# Substitutions in a minibinder against a Bacillus arabinose-binding domain protein

The target is the alpha-L-arabinofuranosidase B arabinose-binding domain-containing protein from Bacillus.

Target sequence: MAYLSLYSNNYPNMYIREVTGLGELTTIQTESDQMYASFEWTGAWRYGESGQIRLMINPLIVLRHLPEDNFRIHFSYYGPALDPEAEPKVRADSTFILEPGLIDPNQYSFRSSNYPNRYIRHRDFHLYTEPINQYPDHQYATFRRALPLYQPRYY

Starting binder sequence: SRVRETYERRLRRIRAASSDDSEEARSLEQQMRSVVEDVEAGRIDDATAASKLEVLFDRLKYVVLR

Here is the predicted structure of the unmutated complex.
């Protein structure tokens, strides 16, 4: 388990963030932006490990691709009590493998476990999973790790 | 129909968990009713209806729990 924020290799001032239930690449301006750009990775932070990316502020909400929405990245409720019929699909759609970055092996890419030729990538500042077949698309699927931007006060 | 039964059961469970009454939630439920009506009228098949409903349920859960 690791806490983190994720920013783009080719737009290094822009972070993965939840915006109205969708995965977006944005600059971070407010405390709310920090909260929704801070995540828990549920696996070990090590290449080859599988895990889920959950909102740090609400770990019942997971980053997943949604094949029915052209593989757009959504943030979805992940809990069997509310909608047990959907839980296995949300689990499968939200399981990624942490890999060396496709453009920079010292950085990170996230490969879908259930669609193993697809990687999390940005396109027009929206996030999807897609096959990555040609340069320079490898840049769009490569992300860097930061400490979580949301740092709550403890007084 | 099986699509309608599944739809009603899932919606009932979500609504038991949340009383959210936003315009977005109401719009999503209207869209779900339309999908169920379309499949029962034969305008779309069960697989198409299930795919459309999955997207709508995913959004509804997020909207009513955020």

Every structure and outcome here is computed rather than measured, with each effect judged by comparing predicted interfaces.

Trial 1. If the binder is given L65F, it is expected to bind the target no differently. Leucine 65, on the binder's third helix, rests against target Y77 and L82, and phenylalanine touches the same residues. This hydrophobic patch seems to accept either side chain. The template, meaning the best design so far, remains the starting sequence.

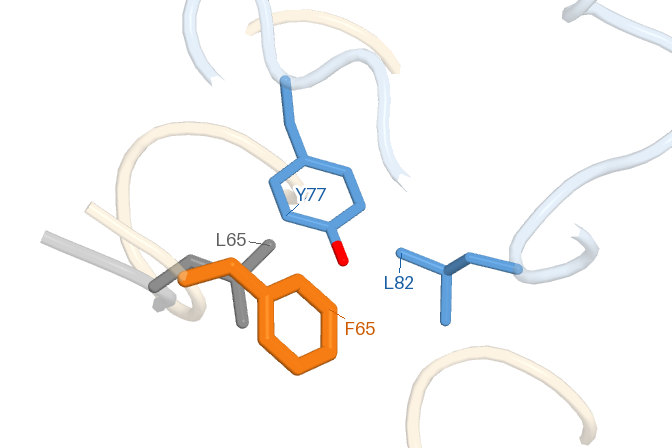
L65F beside target Y77 and L82, with the old side chain gray, the new one orange and target residues blue. The close-ups each come from a single predicted structure, whose polar contacts are dashed; a bond that most other predictions lack is treated as absent in the text.

Trial 2. Relative to the template, R10I is predicted to bind far worse. From the binder's first helix, R10 forms salt bridges with D83 and E85, acidic residues in a target loop. Isoleucine only grazes them. A short, greasy side chain cannot pair with carboxylates, which plausibly accounts for the loss.

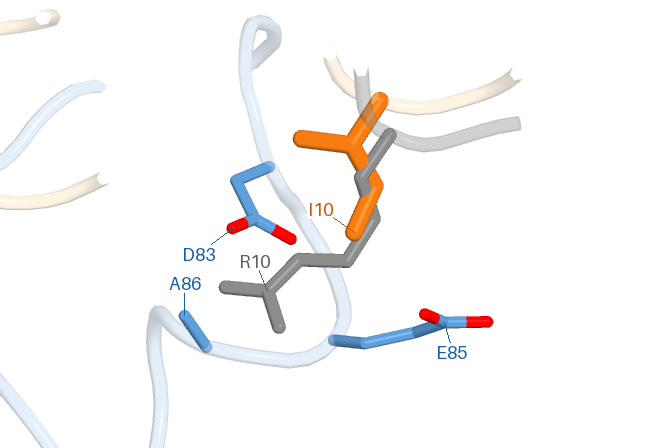
R10I near target D83, E85 and A86.

Trial 3. Checked in silico, R10S looks like a downgrade. Serine is polar, but it makes no lasting contact with the target, and the bridges to D83 and E85 disappear again. The drop is smaller than with isoleucine, perhaps because serine puts nothing hydrophobic beside the acids. The template keeps R10.

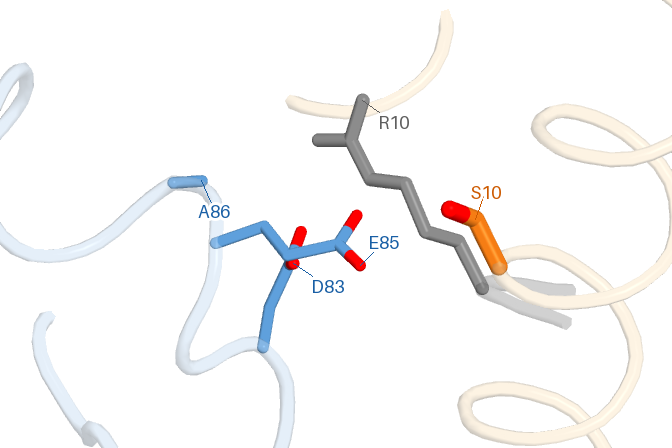
R10S near target D83, E85 and A86.

Trial 4. Our model suggests that V55M+D58H+Y62Q greatly hinders recognition of the target. All three sit on the binder's third helix. In the template, V55 lies against target L66 and E68, while D58 forms a salt bridge with target R64 and a hydrogen bond with S76. Binder Y62 hydrogen-bonds to target E18 and nestles against G21, I61 and F75. The variant cannot be placed reliably, so its contacts are unknown and no single substitution can be blamed.

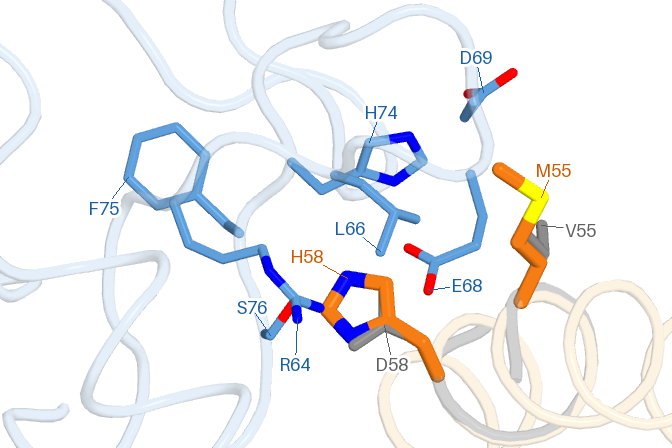
V55M and D58H, laid onto the template's pose, among target R64, L66, E68, D69, H74, F75 and S76.

Trial 5. With E5R+E29I+L65F, predicted binding comes out stronger than for the template. Positions 5 and 29, on the binder's first and second helices, have no stable contact with the target before or after, and F65 meets target Y77 and L82 just as leucine does. Since L65F alone is neutral, the gain presumably involves one or both of the others, perhaps through the binder's fold or overall charge. The contacts do not explain it. All three substitutions enter the template.

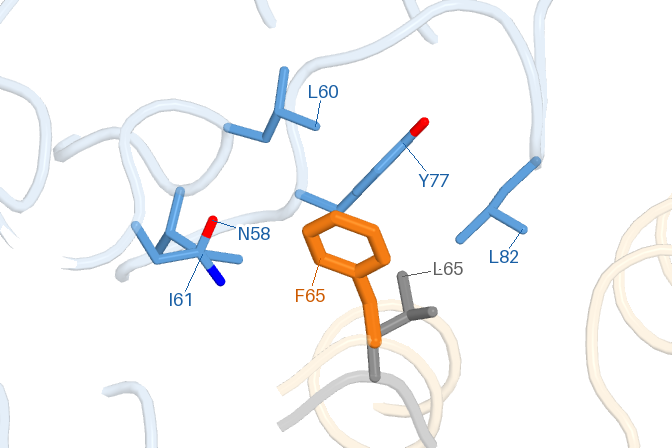
L65F with target N58, L60, I61, Y77 and L82.

Trial 6. Predicted binding with D58Y+Y62F+F65W worsens sharply. Tyrosine 58 touches target S76 but gives up aspartate's hydrogen bond there and its salt bridge to R64. Phenylalanine 62, lacking a hydroxyl, loses the hydrogen bonds to target E18 and the G21 backbone. Tryptophan 65 keeps target Y77 but loses L82. The binder also shifts, and its R59 lets go of the target's T20 backbone. Trading polar links for bulk may be the problem, though the three effects cannot be separated.

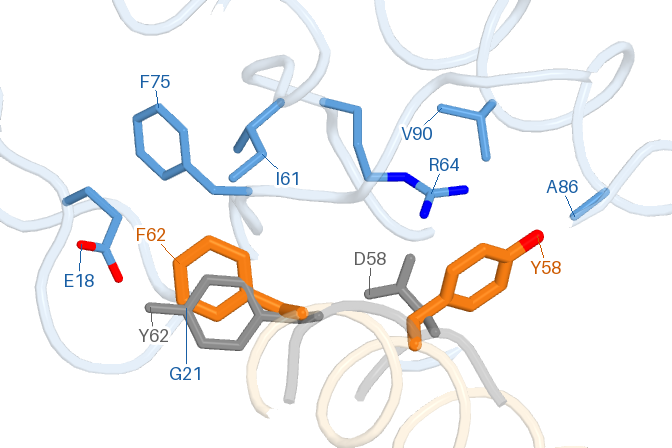
D58Y and Y62F with target E18, G21, I61, R64, F75, A86 and V90.

Trial 7. Given E54K, the binder is expected to bind the target much worse. E54, on the third helix, lies against both E68 and K89 of the target, an acid and a base. Lysine gains a salt bridge to E68 but loses contact with K89. A reasonable inference is that a negative charge near K89 is worth more than the new bridge.

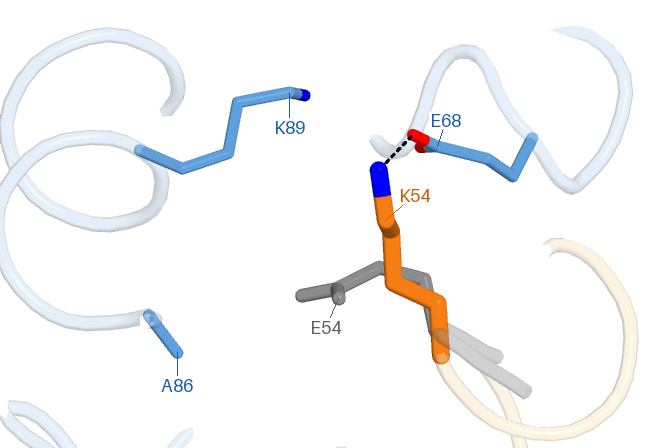
E54K near target E68, A86 and K89.

Trial 8. Compared with the template, E54Y is predicted to bind far worse. Tyrosine removes the binder's negative charge beside target K89 and brings a rigid ring to the spot where glutamate meets E68 and K89. Either change could be responsible, but the model finds no dependable placement for the variant, so there are no new contacts to inspect.

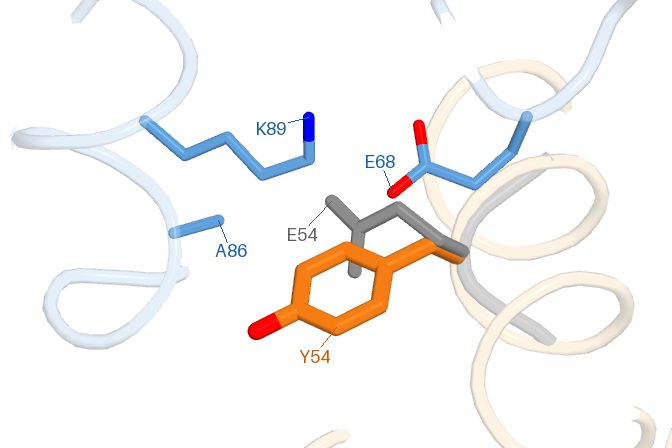
E54Y, laid onto the template's pose, near target E68, A86 and K89.

Trial 9. In silico, R10K looks like a step down for the binder. Lysine preserves both the positive charge and the template's salt bridge to target D83, so the contacts offer little explanation. Arginine's broad, flat guanidinium group may engage the acidic loop better than a single amine can. Together with the isoleucine and serine results, this points to a preference for arginine itself.

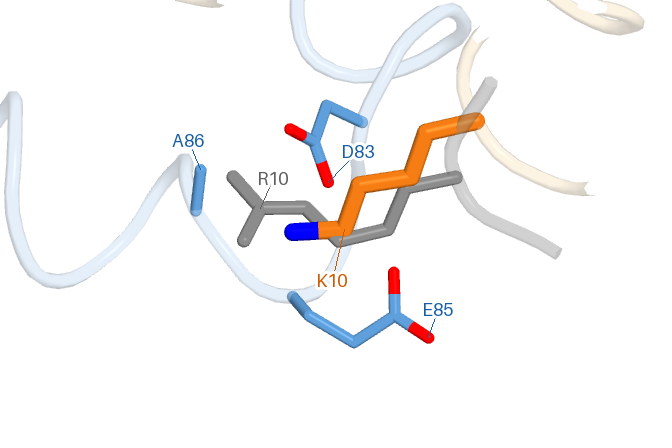
R10K near target D83, E85 and A86.

Trial 10. The model suggests that R9E+E54D+V55I strongly impairs recognition of the target. Reversing the charge at position 9, on the binder's first helix, removes a salt bridge to target E85. Aspartate 54 is still acidic but, being shorter, no longer reaches target E68 or K89. Isoleucine 55 keeps target E68 and loses L66. Each substitution gives something up, so any of them could contribute.

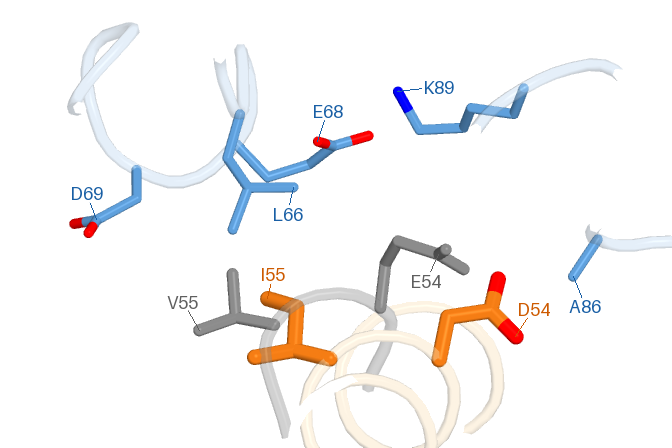
V55I and E54D with target L66, E68, D69, A86 and K89.

Trial 11. With V3I+S51A+Y62R, computed binding comes out far weaker than for the template. Binder V3 has no regular partner on the target, S51 on the third helix touches target E68, and Y62 both packs and hydrogen-bonds around target E18, T20 and G21. The variant has no trustworthy bound position. Replacing the tyrosine ring with a flexible, charged chain is the natural suspect, but this trial does not isolate it.

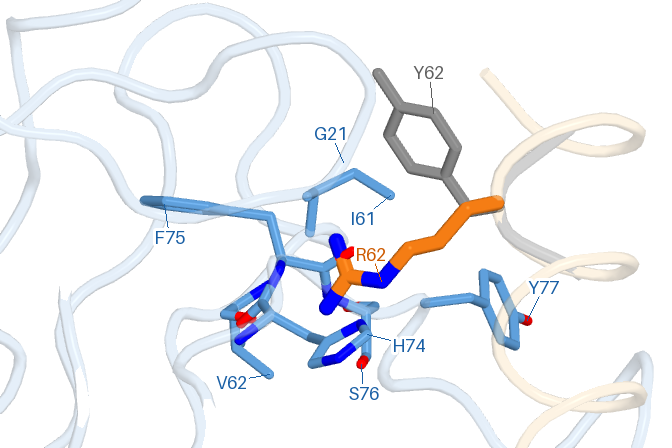
Y62R, laid onto the template's pose, with target G21, I61, V62, H74, F75, S76 and Y77.

Trial 12. Modelled binding with R10M+R13W+I14E falls steeply. These substitutions rewrite the face of the binder's first helix, where R10 pairs with target D83, R13 pairs with E85 and touches P84, and I14 leans on L82. The model cannot settle on a complex. Removing two positive charges and adding a negative one seems a poor match for an acidic loop, though the damage cannot be apportioned.

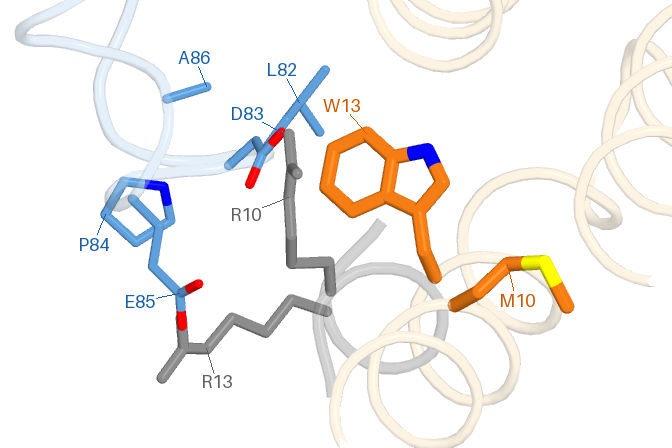
R13W and R10M, laid onto the template's pose, along target L82, D83, P84, E85 and A86.

Trial 13. If the binder carries R9W, it is expected to bind about as well as before. The salt bridge to target E85 goes, and tryptophan merely brushes that residue. This bridge appears dispensable, possibly because binder R10 and R13 still supply positive charge nearby. With no gain, the template keeps R9.

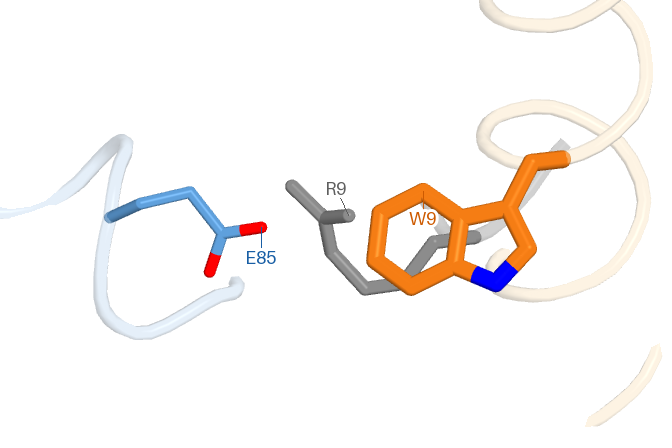
R9W beside target E85.

Trial 14. Relative to the template, K61A is predicted to bind better. K61, on the binder's third helix, lies against target Y77, L82 and D83 and forms a salt bridge with D83. Alanine retains only the Y77 contact, while binder R59 moves its hydrogen bond from the backbone of target T20 to that of F75. Lost contacts do not readily explain a gain. Lysine may crowd the loop or compete with binder R10 for D83, and alanine also favors a helix. K61A joins the template.

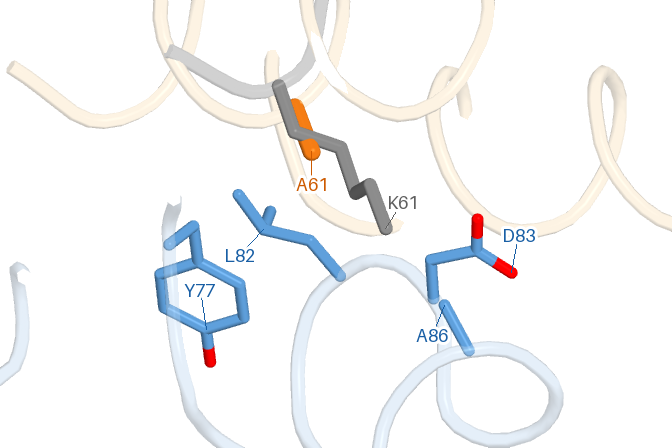
K61A with target Y77, L82, D83 and A86.

Trial 15. Checked computationally, R13Q looks like an upgrade. Arginine 13 touches target P84 and forms a salt bridge with E85. Glutamine instead lies against target D83 and hydrogen-bonds to the backbone of A81 and D83, while binder R9 gains a salt bridge to D83. The shorter amide seems well placed to grip the loop's main chain, leaving the acidic side chains to the neighboring arginines. R13Q is carried forward.

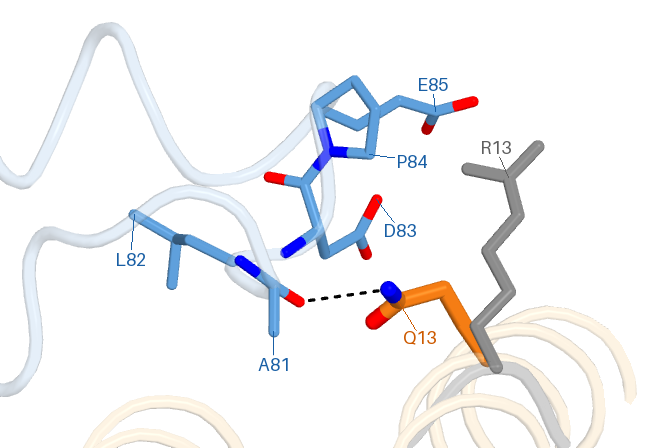
R13Q along target A81, L82, D83, P84 and E85.

Trial 16. Our model suggests that R9Q+V55I+Y62A severely weakens recognition of the target. In the template, binder R9 bridges to target D83 and E85, V55 touches L66, E68 and D69, and Y62 bonds to E18 while resting on G21, I61 and F75. The variant yields no credible placement. Alanine at 62 would leave the tyrosine's space largely empty, a plausible cause, although the other substitutions may share the blame.

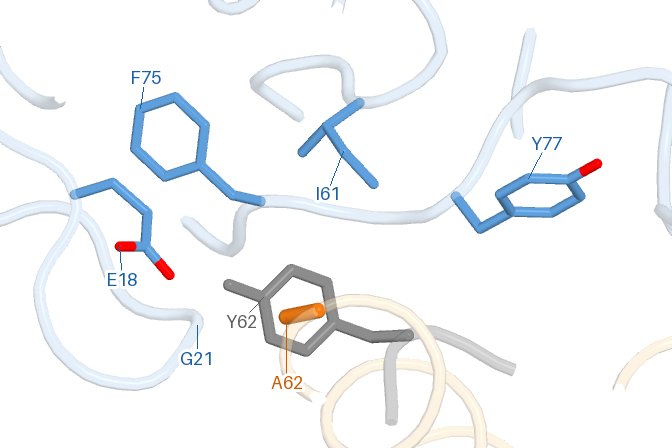
Y62A with target E18, G21, I61, F75 and Y77.

Trial 17. With E54Q, predicted binding comes out weaker than for the template. Glutamine has nearly the shape of glutamate, still touches target E68 and K89, and even adds a hydrogen bond to E68. What it lacks is the charge, which again suggests that attraction to K89 matters. The loss is milder than with lysine or tyrosine, and E54 stays.

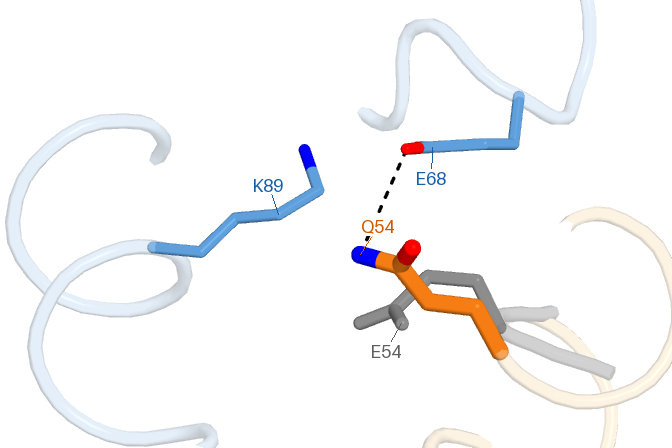
E54Q with target E68 and K89.

Trial 18. Binding with Q13H+D58H+F65Y is predicted to worsen. Histidine 13 touches target D83 and P84 but loses glutamine's backbone hydrogen bonds. Histidine 58 lies against target L66 and hydrogen-bonds to H74 and S76, yet gives up the salt bridge to R64. Tyrosine 65 meets target Y77 and A81 just as phenylalanine does. The lost polar links at 13 and 58 are the likelier causes, though neither is tested alone.

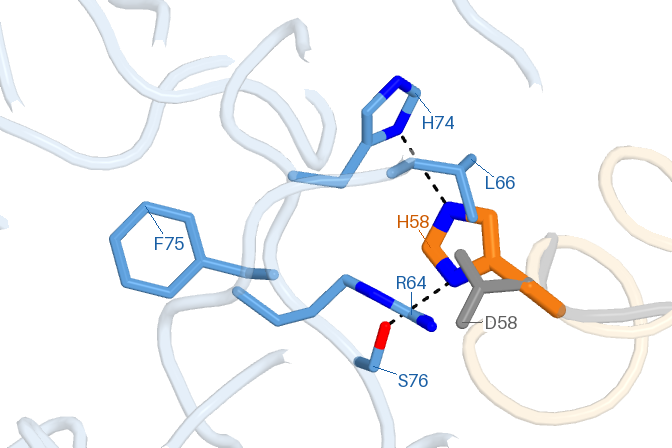
D58H among target R64, L66, H74, F75 and S76.

The best design overall is the template from trial 15, which carries E5R+R13Q+E29I+K61A+L65F. It is predicted to bind far better than the starting design, and the model is confident in its interface.

Final binder sequence: SRVRRTYERRLRQIRAASSDDSEEARSLIQQMRSVVEDVEAGRIDDATAASKLEVLFDRLAYVVFR

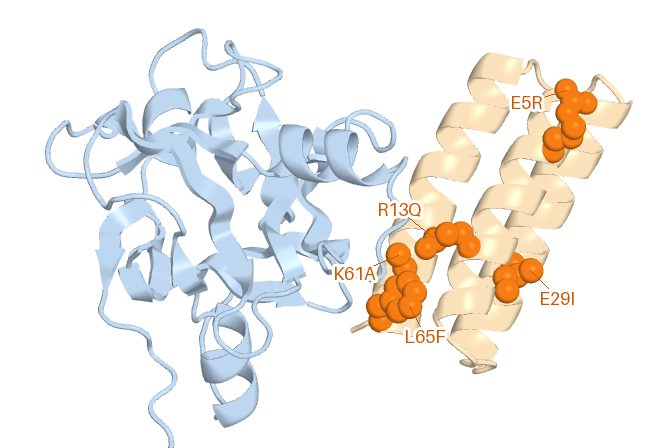
The whole final complex, with the target pale blue, the binder pale orange and the side chains that differ from the start as orange spheres.

The predictions favor a binder that holds the target's acidic loop with its first helix. Position 10 prefers arginine facing target D83, and even lysine falls short. Position 13 does better with glutamine, which bonds to the loop's backbone. Position 9 is more forgiving, at least while 10 and 13 are both arginine.

On the third helix, the predictions favor glutamate at 54 near target K89, alanine over lysine at 61, and leucine or phenylalanine at 65 against target Y77. They also support keeping valine at 55 against target L66, aspartate at 58 opposite R64, and tyrosine at 62, with its ring by G21, I61 and F75 and its hydroxyl toward E18. Every variant altering these three fares worse, but each carries several substitutions, so the evidence is less direct.

The modelled results argue against replacing R10, neutralizing or reversing the charge at 54, and swapping the polar links at 58 and 62 for bulk. They also caution against adding salt bridges for their own sake, since this target appears to reward a charge only in the right place.